Interviewer: The target is a tyrosine-type recombinase/integrase from Enterobacteriaceae, possibly a single domain of it: EKKEAQAENSGAYTFETIAREWHASNKRWSEDHRSRVLRYLELYIFPHIGSSDIRQLKTSHLLAPIKKVDASGKHDVAQRLQQRVTAIMRYAVQNDYIDSNPASDMAGALSTTKARHSPALPSSRYPE

The starting design is an 82-residue minibinder: NSYAIILVRHGKRWETALVEDLSLAEREVRRLLEKVAGPAADLEEISRRVREARRSRPRRRLHRLRFKGGIVVPIFRKRRRQ

In silico complex, binder last:
């Protein structure tokens, strides 16, 4: 029936499923890097939006778990998570899972408000 | 050219593989299921369903093939040109 097919398709379009597809498609990473990227998504992102339908996620939904990590003091981790979530959503656009990237302008959305001696990462530490 | 990405989950454990030769998709599914599910998965039934999905090659449609405690998601794609 249509309900069963729609439910199956809905479950297949979760953020976690697409993120794991994206992760599997990246052949250029070292084993250590691949494991770290996935582990951080599993720890900080999937518990919040992993079960969400990727087609319904808005920018605010994507930023919320990242801002939580940033607020906990893990600023470098938050910046890397933002880069990965953005890449995942771009992958979803490229494979026609979604029409447009709601994460297209998340760059610079995080800031360190009260750093002690080592504020937010310098721009030279962004990949180019 | 076509390839597949195979996702397998059992409980909280996931395994993935990129399969560049579609004729090997069923073998990779068996390998991943044995790794994460052991005897919990009905390998013959899931292999049959993967074979059916491979033959139909549904574009842009993701299929979750359920088994006791887990899922298999075979994703079949056309290779992008260089």
């Amino acid at each position: 029936e249509k309900k069963e097919a729609q439910a199956e398709n809905s479950g297949a379009y979760t953020f976690e499923t697409i993120a794991r597809e994206w992760h599997a498609s990246n052949k250029r990473w070292s084993e250590d890097h691949r494991s770290r990227v996935l582990r951080y998504l599993e720890l900080y992102i999937f518990p919040h939006i992993g079960s969400s339908d990727i087609r319904q996620l808005k920018t605010s939904h994507l930023l919320a778990p990242i801002k939580k990590v940033d607020a906990s003091g893990k600023h470098d981790v938050a910046q890397r998570l933002q880069q990965r979530v953005t890449a995942i959503m771009r992958y979803a656009v490229q494979n026609d899972y979604i029409d447009s990237n709601p994460a297209s302008d998340m760059a610079g959305a995080l800031s360190t408000t009260k750093a002690r001696h080592s504020p937010a990462l310098p721009s030279s530490r962004y990949p180019e | 050219n076509s390839y597949a990405i195979i996702l397998v989950r059992h409980g909280k454990r996931w395994e993935t593989a990129l399969v560049e030769d579609l004729s090997l998709a069923e073998r990779e599914v068996r390998r991943l299921l044995e790794k994460v599910a052991g005897p919990a998965a009905d390998l013959e039934e899931i292999s049959r369903r993967v074979r059916e999905a491979r033959r139909s090659r549904p574009r842009r449609r993701l299929h979750r093939l359920r088994f006791k405690g887990g899922i298999v998601v075979p994703i079949f794609r056309k290779r992008r040109r260089q």

How does it sit?

Designer: Its strands and loops lie against a mostly helical patch. Binder Ile5, Leu7 and Ile75 gather around target Glu21, while binder Trp14 rests on target Glu16 and Arg20. Binder Glu20 forms a salt bridge with target Lys27, and binder Leu62 and Arg64 meet target Ala12. All structures and effects on binding here are computed judgments from a predicted interface, not measurements.

Interviewer: What happens with binder Glu20 to Pro?

Designer: The design ranks far lower. This loop residue pairs with target Lys27, and with proline no reliable pose emerges. Losing the charge may matter, as may constraining the backbone.

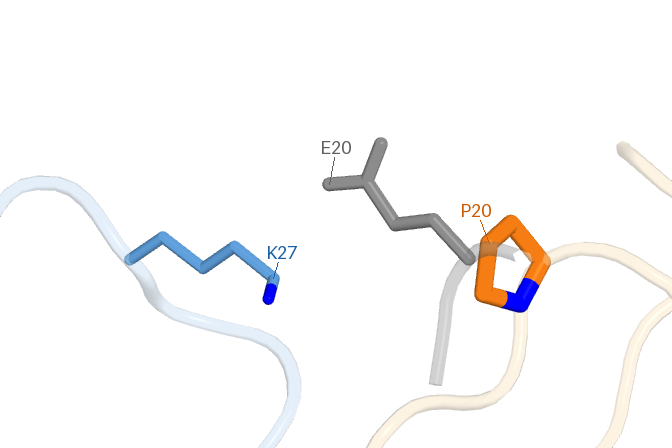
Glu20 to Pro near target Lys27, with the old side chain gray, the new one orange and target residues blue. Here and below, any dashes link polar atoms that lie close in one sampled model; only those that persist from model to model count as bonds in the text.

Interviewer: And binder Trp14 to Asn?

Designer: It comes out far behind, with no trustworthy placement. From the second strand, tryptophan hydrogen-bonds to target Glu16 and lies against both it and target Arg20. Asparagine can also donate a hydrogen bond, but probably cannot replace that broad surface.

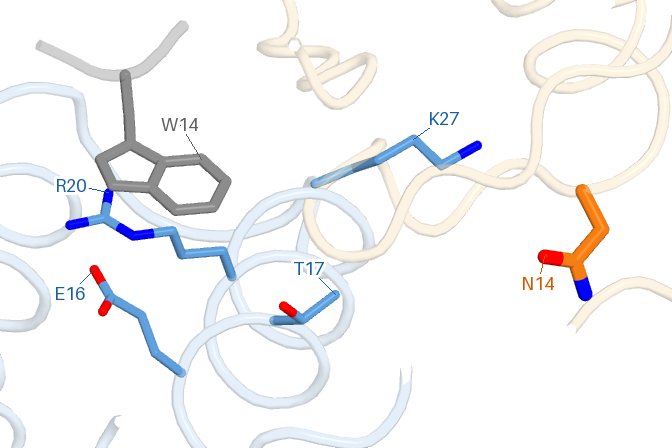
Trp14 to Asn, overlaid on the earlier pose, with target Glu16, Thr17, Arg20 and Lys27.

Interviewer: What about binder Leu62 to Arg?

Designer: That ranks higher and becomes the template, the design that further changes build on. The loop leucine touches target Ala12 and Tyr97. Arginine keeps both, reaches target Tyr13, hydrogen-bonds to Tyr97 and the Ala12 backbone, and forms a salt bridge with target Glu21. Its long stem seems to preserve the packing while its charged tip finds polar partners.

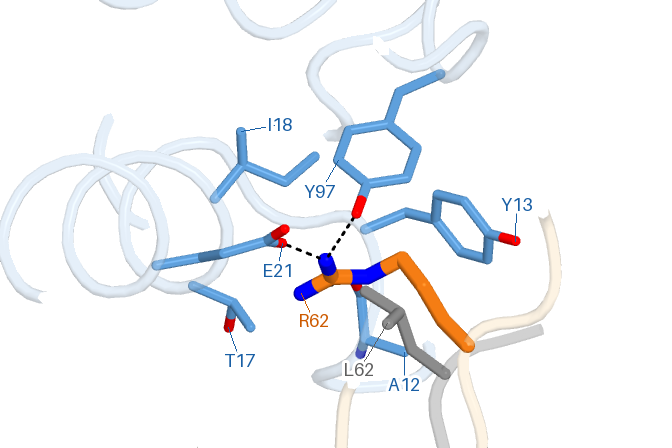
Leu62 to Arg among target Ala12, Tyr13, Glu21 and Tyr97.

Interviewer: Suppose the binder takes Leu18 to Arg, Glu34 to Arg and Val72 to His together.

Designer: The prediction puts it far behind and gives no dependable pose. Leu18, on the second strand, rests against target Lys27, so arginine there could bring repulsion. Glu34 in the first helix and Val72 in the fourth strand have no stable target contact, but could affect the fold. The blame cannot be divided.

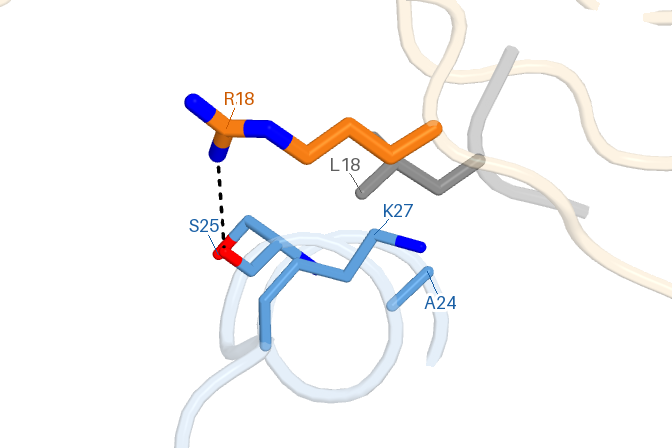
Leu18 to Arg beside target Ala24, Ser25 and Lys27.

Interviewer: How about binder Leu7 to Val, Arg64 to Pro and Arg77 to Val?

Designer: This design ranks far higher and is the new template. On the first strand, valine stays against target Glu21 but loses leucine's contact with target Thr17. In the loop, proline meets target Ala12 where arginine touched Gly11. On the fourth strand, Val77 gives up arginine's salt bridge to target Glu21 and hydrogen bonds to Asn95 and Tyr97.

Elsewhere, binder Thr16 gains contact with target Arg20, binder Ile71 meets target Ala12, and binder Arg61 hydrogen-bonds to target Asn95. Smaller side chains and a stiffer loop may let the surfaces settle together, though no single change can claim the gain.

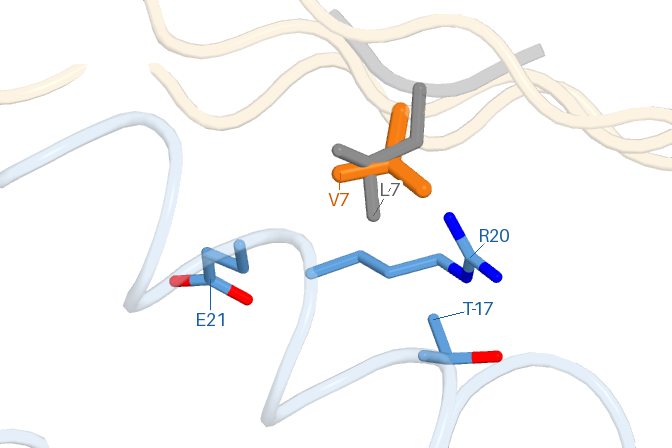
Leu7 to Val near target Thr17, Arg20 and Glu21.

Interviewer: What do binder Trp14 to Ile, Thr16 to Ile and Glu20 to Trp do?

Designer: They rank far below the template, and the placement becomes uncertain. The changes remove the ring lying on target Glu16, Thr17 and Arg20, alter its strand neighbor against Arg20, and erase the salt bridge to target Lys27. Greasier replacements probably suit these charged partners poorly, but their effects are not separated.

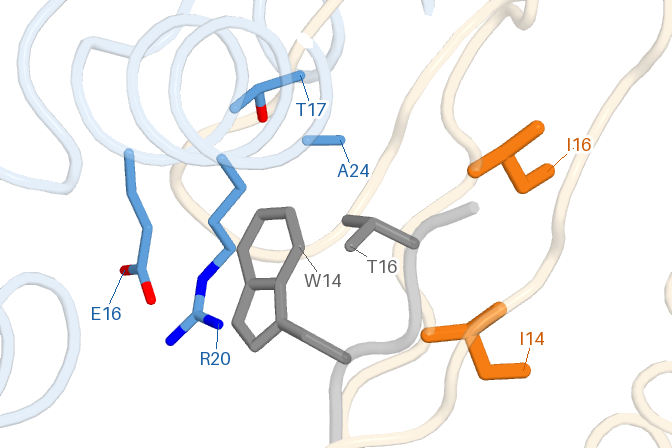
Trp14 to Ile and Thr16 to Ile, overlaid on the earlier pose, with target Glu16, Thr17 and Arg20.

Interviewer: And binder Leu18 to Ser, Arg62 to Leu and Ile75 to His?

Designer: Together they come out far behind. Leu18 lies against target Ser25 and Lys27, whereas serine only grazes Ala24 and Lys27. Leu62 touches target Ala12 and Tyr97 but lacks arginine's salt bridge and hydrogen bond, and binder Arg61 lets go of target Asn95. On the fourth strand, His75 keeps isoleucine's contact with target Glu21 and adds hydrogen bonds to it and Tyr97. Those new bonds apparently do not offset the losses.

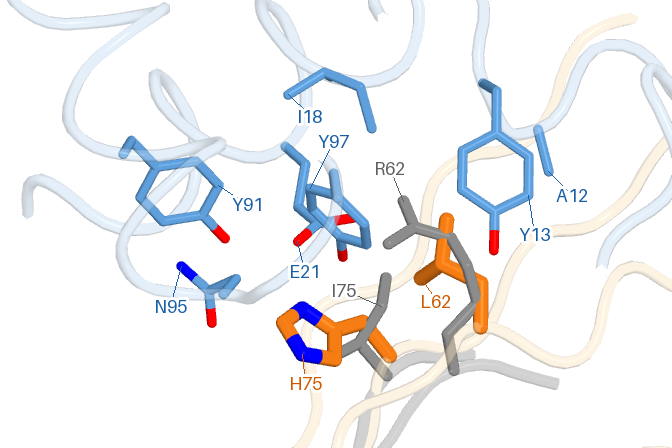
Arg62 to Leu and Ile75 to His around target Ala12, Glu21, Asn95 and Tyr97.

Interviewer: What of binder Leu18 to Ile, Leu65 to Glu and Arg79 to Ile?

Designer: That design ranks far lower, without a credible pose. Isoleucine branches closer to the backbone than leucine and may fit target Ser25 and Lys27 differently. Leu65, on the third strand, just brushes target Glu8, which glutamate could repel. Replacing the loop's Arg79 removes a positive charge near target Lys27, but any benefit is invisible in this combination.

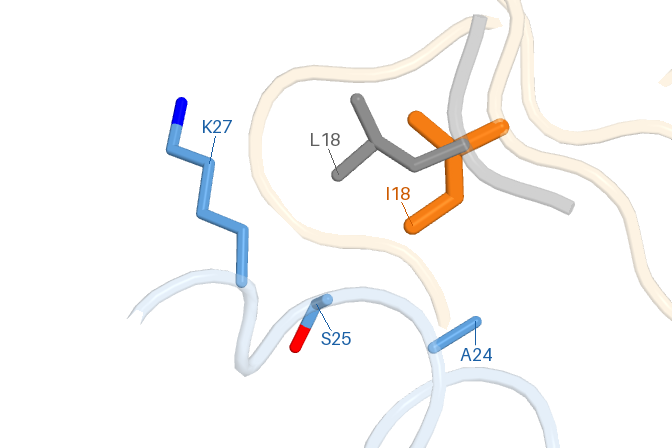
Leu18 to Ile, overlaid on the earlier pose, with target Ala24, Ser25 and Lys27.

Interviewer: What does binder Pro64 to Ala do alone?

Designer: It falls far behind in the prediction. Proline sits against target Ala12, and with alanine no pose is convincing. This suggests that the current template depends on the ring's packing or its restraint of the loop.

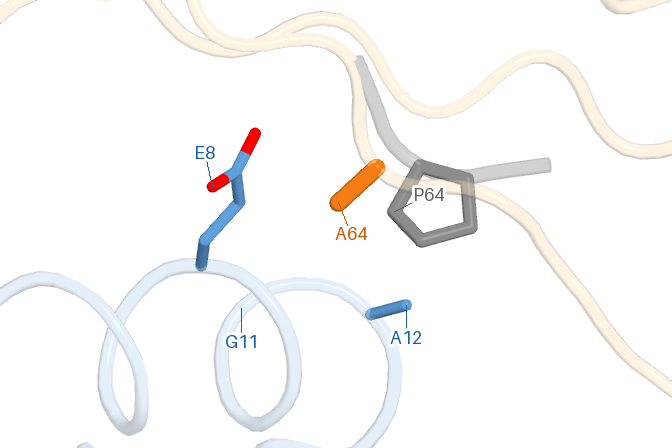
Pro64 to Ala near target Glu8, Gly11 and Ala12.

Interviewer: And binder Val7 to Tyr?

Designer: Tyrosine ranks far lower. Valine fits against target Glu21, while the variant has no reliable placement. An aromatic ring may be too bulky for a spot that accommodates valine or leucine.

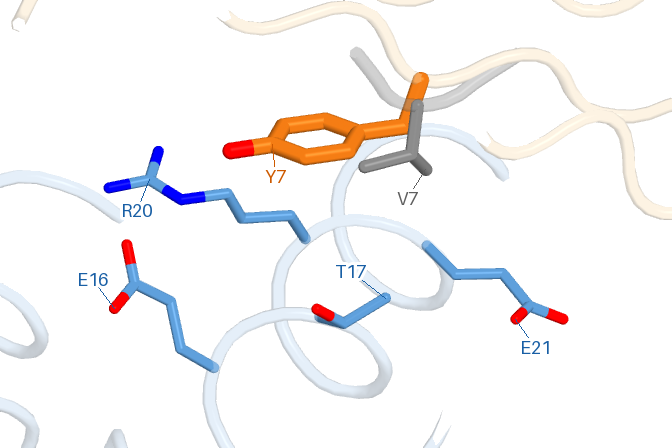
Val7 to Tyr beside target Glu16, Thr17, Arg20 and Glu21.

Interviewer: What about binder Val7 to Asn?

Designer: It also comes out far behind, its pose unresolved. Asparagine is about leucine's size, so bulk is an unlikely cause. The position seems to want a compact nonpolar group against the carbon stem of target Glu21.

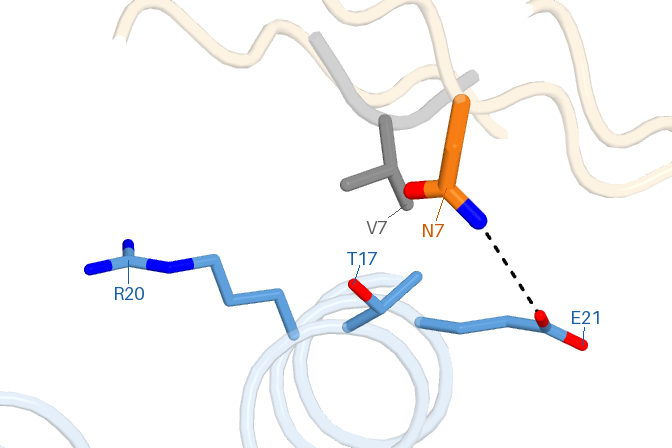
Val7 to Asn beside target Thr17, Arg20 and Glu21.

Interviewer: How does binder Val73 to Leu fare?

Designer: It ranks far below the template. This fourth-strand valine touches target Ala12, and leucine leaves the docking uncertain. Against so small a partner the surfaces may sit too close for a longer side chain.

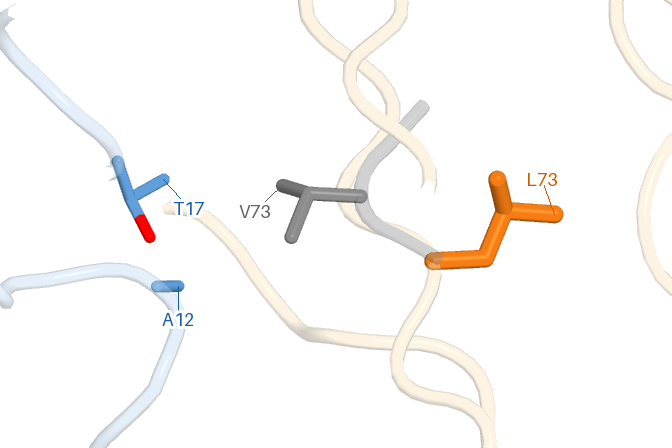
Val73 to Leu near target Ala12 and Thr17.

Interviewer: And binder Arg62 to Pro?

Designer: The design ranks lower. Proline keeps the contact with target Tyr13 but loses Tyr97 and the salt bridge to Glu21. Binder Arg61 trades its hydrogen bond to target Asn95 for contact with Tyr13, and binder Ile71 leaves target Ala12. A new salt bridge from binder Arg66 to target Glu8 does not appear to compensate. As with leucine, arginine's reach and charge are probably what is missing.

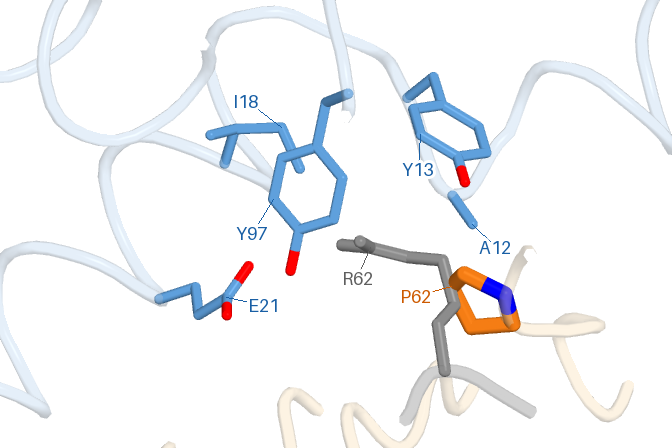
Arg62 to Pro among target Ala12, Tyr13, Glu21 and Tyr97.

Interviewer: What about binder Val29 to Ala, Ser56 to Arg and Pro74 to Ile?

Designer: They come out far behind, with no dependable pose. These residues, in the first helix, second helix and fourth strand respectively, make no lasting target contact, so contacts do not explain the result. A disturbed binder fold is one possibility.

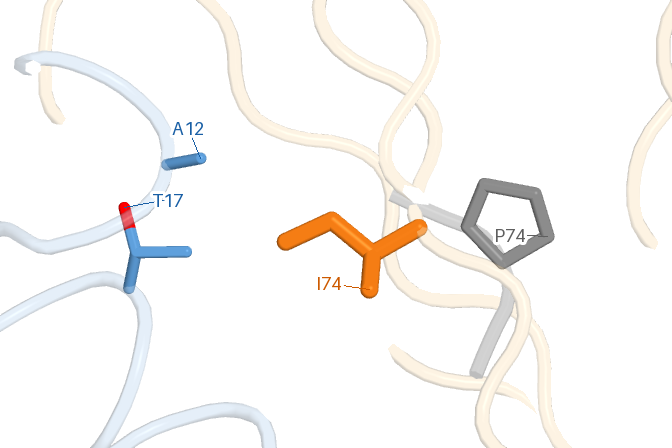
Pro74 to Ile, overlaid on the earlier pose, with target Ala12 and Thr17.

Interviewer: Consider binder Ile5 to His, Leu65 to Asn and Arg79 to Glu.

Designer: The combination ranks far lower and cannot be placed reliably. Ile5, on the first strand, lies against target Glu21 and Ser25, where a polar ring may fit poorly. Asn65 replaces a marginal contact with target Glu8. Glu79 could in principle attract target Lys27, but its own effect is hidden by the other changes.

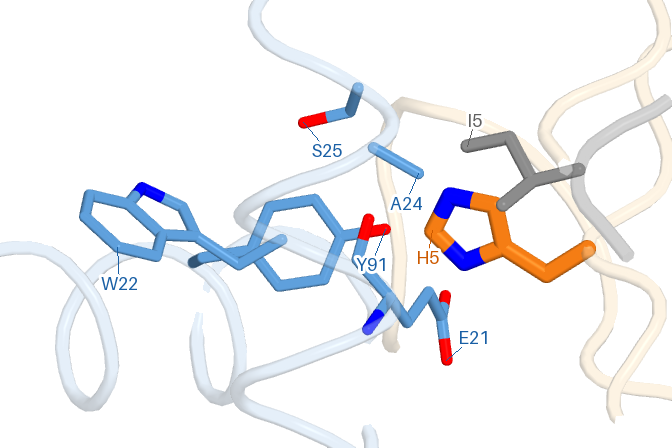
Ile5 to His, overlaid on the earlier pose, with target Glu21, Ala24 and Ser25.

Interviewer: And binder Glu20 to Arg?

Designer: The prediction leaves it far behind. The salt bridge to target Lys27 disappears, and arginine finds no stable partner. The pose shifts, separating binder Arg61 from target Asn95 and binder Ile71 from target Ala12. Every replacement tried here removes the negative charge, which suggests that this pairing helps anchor the binder.

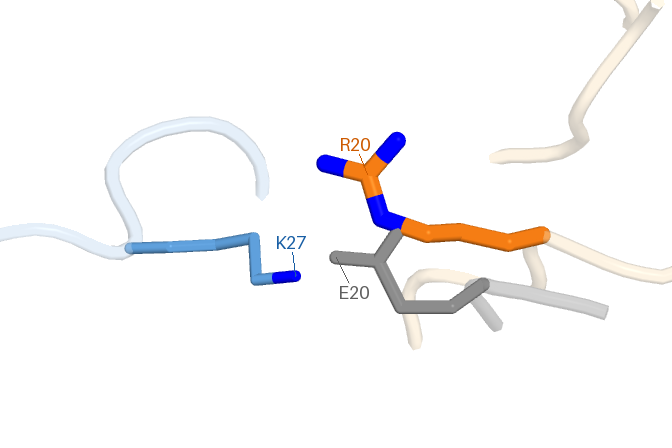
Glu20 to Arg near target Lys27.

Interviewer: What happens with binder Val73 to Ile?

Designer: It ranks far lower, with no convincing pose in place of valine's fit against target Ala12. Isoleucine keeps valine's branching and, like leucine, adds a carbon, so size is the likelier problem.

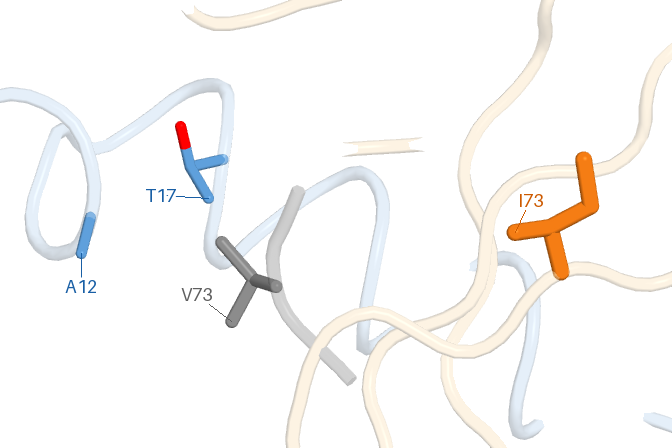
Val73 to Ile, overlaid on the earlier pose, with target Ala12 and Thr17.

Interviewer: Which design is best overall?

Designer: The template carrying Leu7 to Val, Leu62 to Arg, Arg64 to Pro and Arg77 to Val. It ranks far above the start, and its predicted interface is confident.

Its sequence is: NSYAIIVVRHGKRWETALVEDLSLAEREVRRLLEKVAGPAADLEEISRRVREARRSRPRRRRHPLRFKGGIVVPIFVKRRRQ

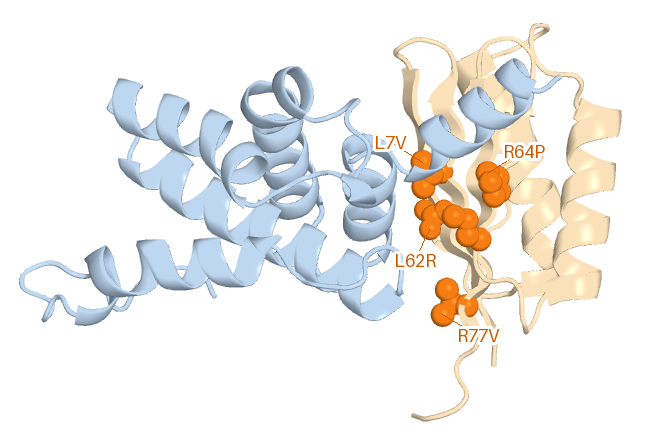
The final complex, with the target pale blue, the binder pale orange and side chains that differ from the start as orange spheres.

Interviewer: So what does this target want from a binder?

Designer: The predictions favor compact nonpolar side chains around target Glu21, from binder Val7, Ile5 and Ile75, although the latter two are changed only in combinations. They favor binder Arg62 reaching target Glu21 and Tyr97, and binder Glu20 pairing with target Lys27, with binder Leu18 packed alongside. Binder Trp14 supplies a broad ring over target Glu16, Thr17 and Arg20, while binder Pro64 and Val73 fit closely against target Ala12.

They disfavor an aromatic or polar residue at binder position 7, extra bulk at 73, alanine at 64, and giving up the ring at 14 or the charges at 20 and 62.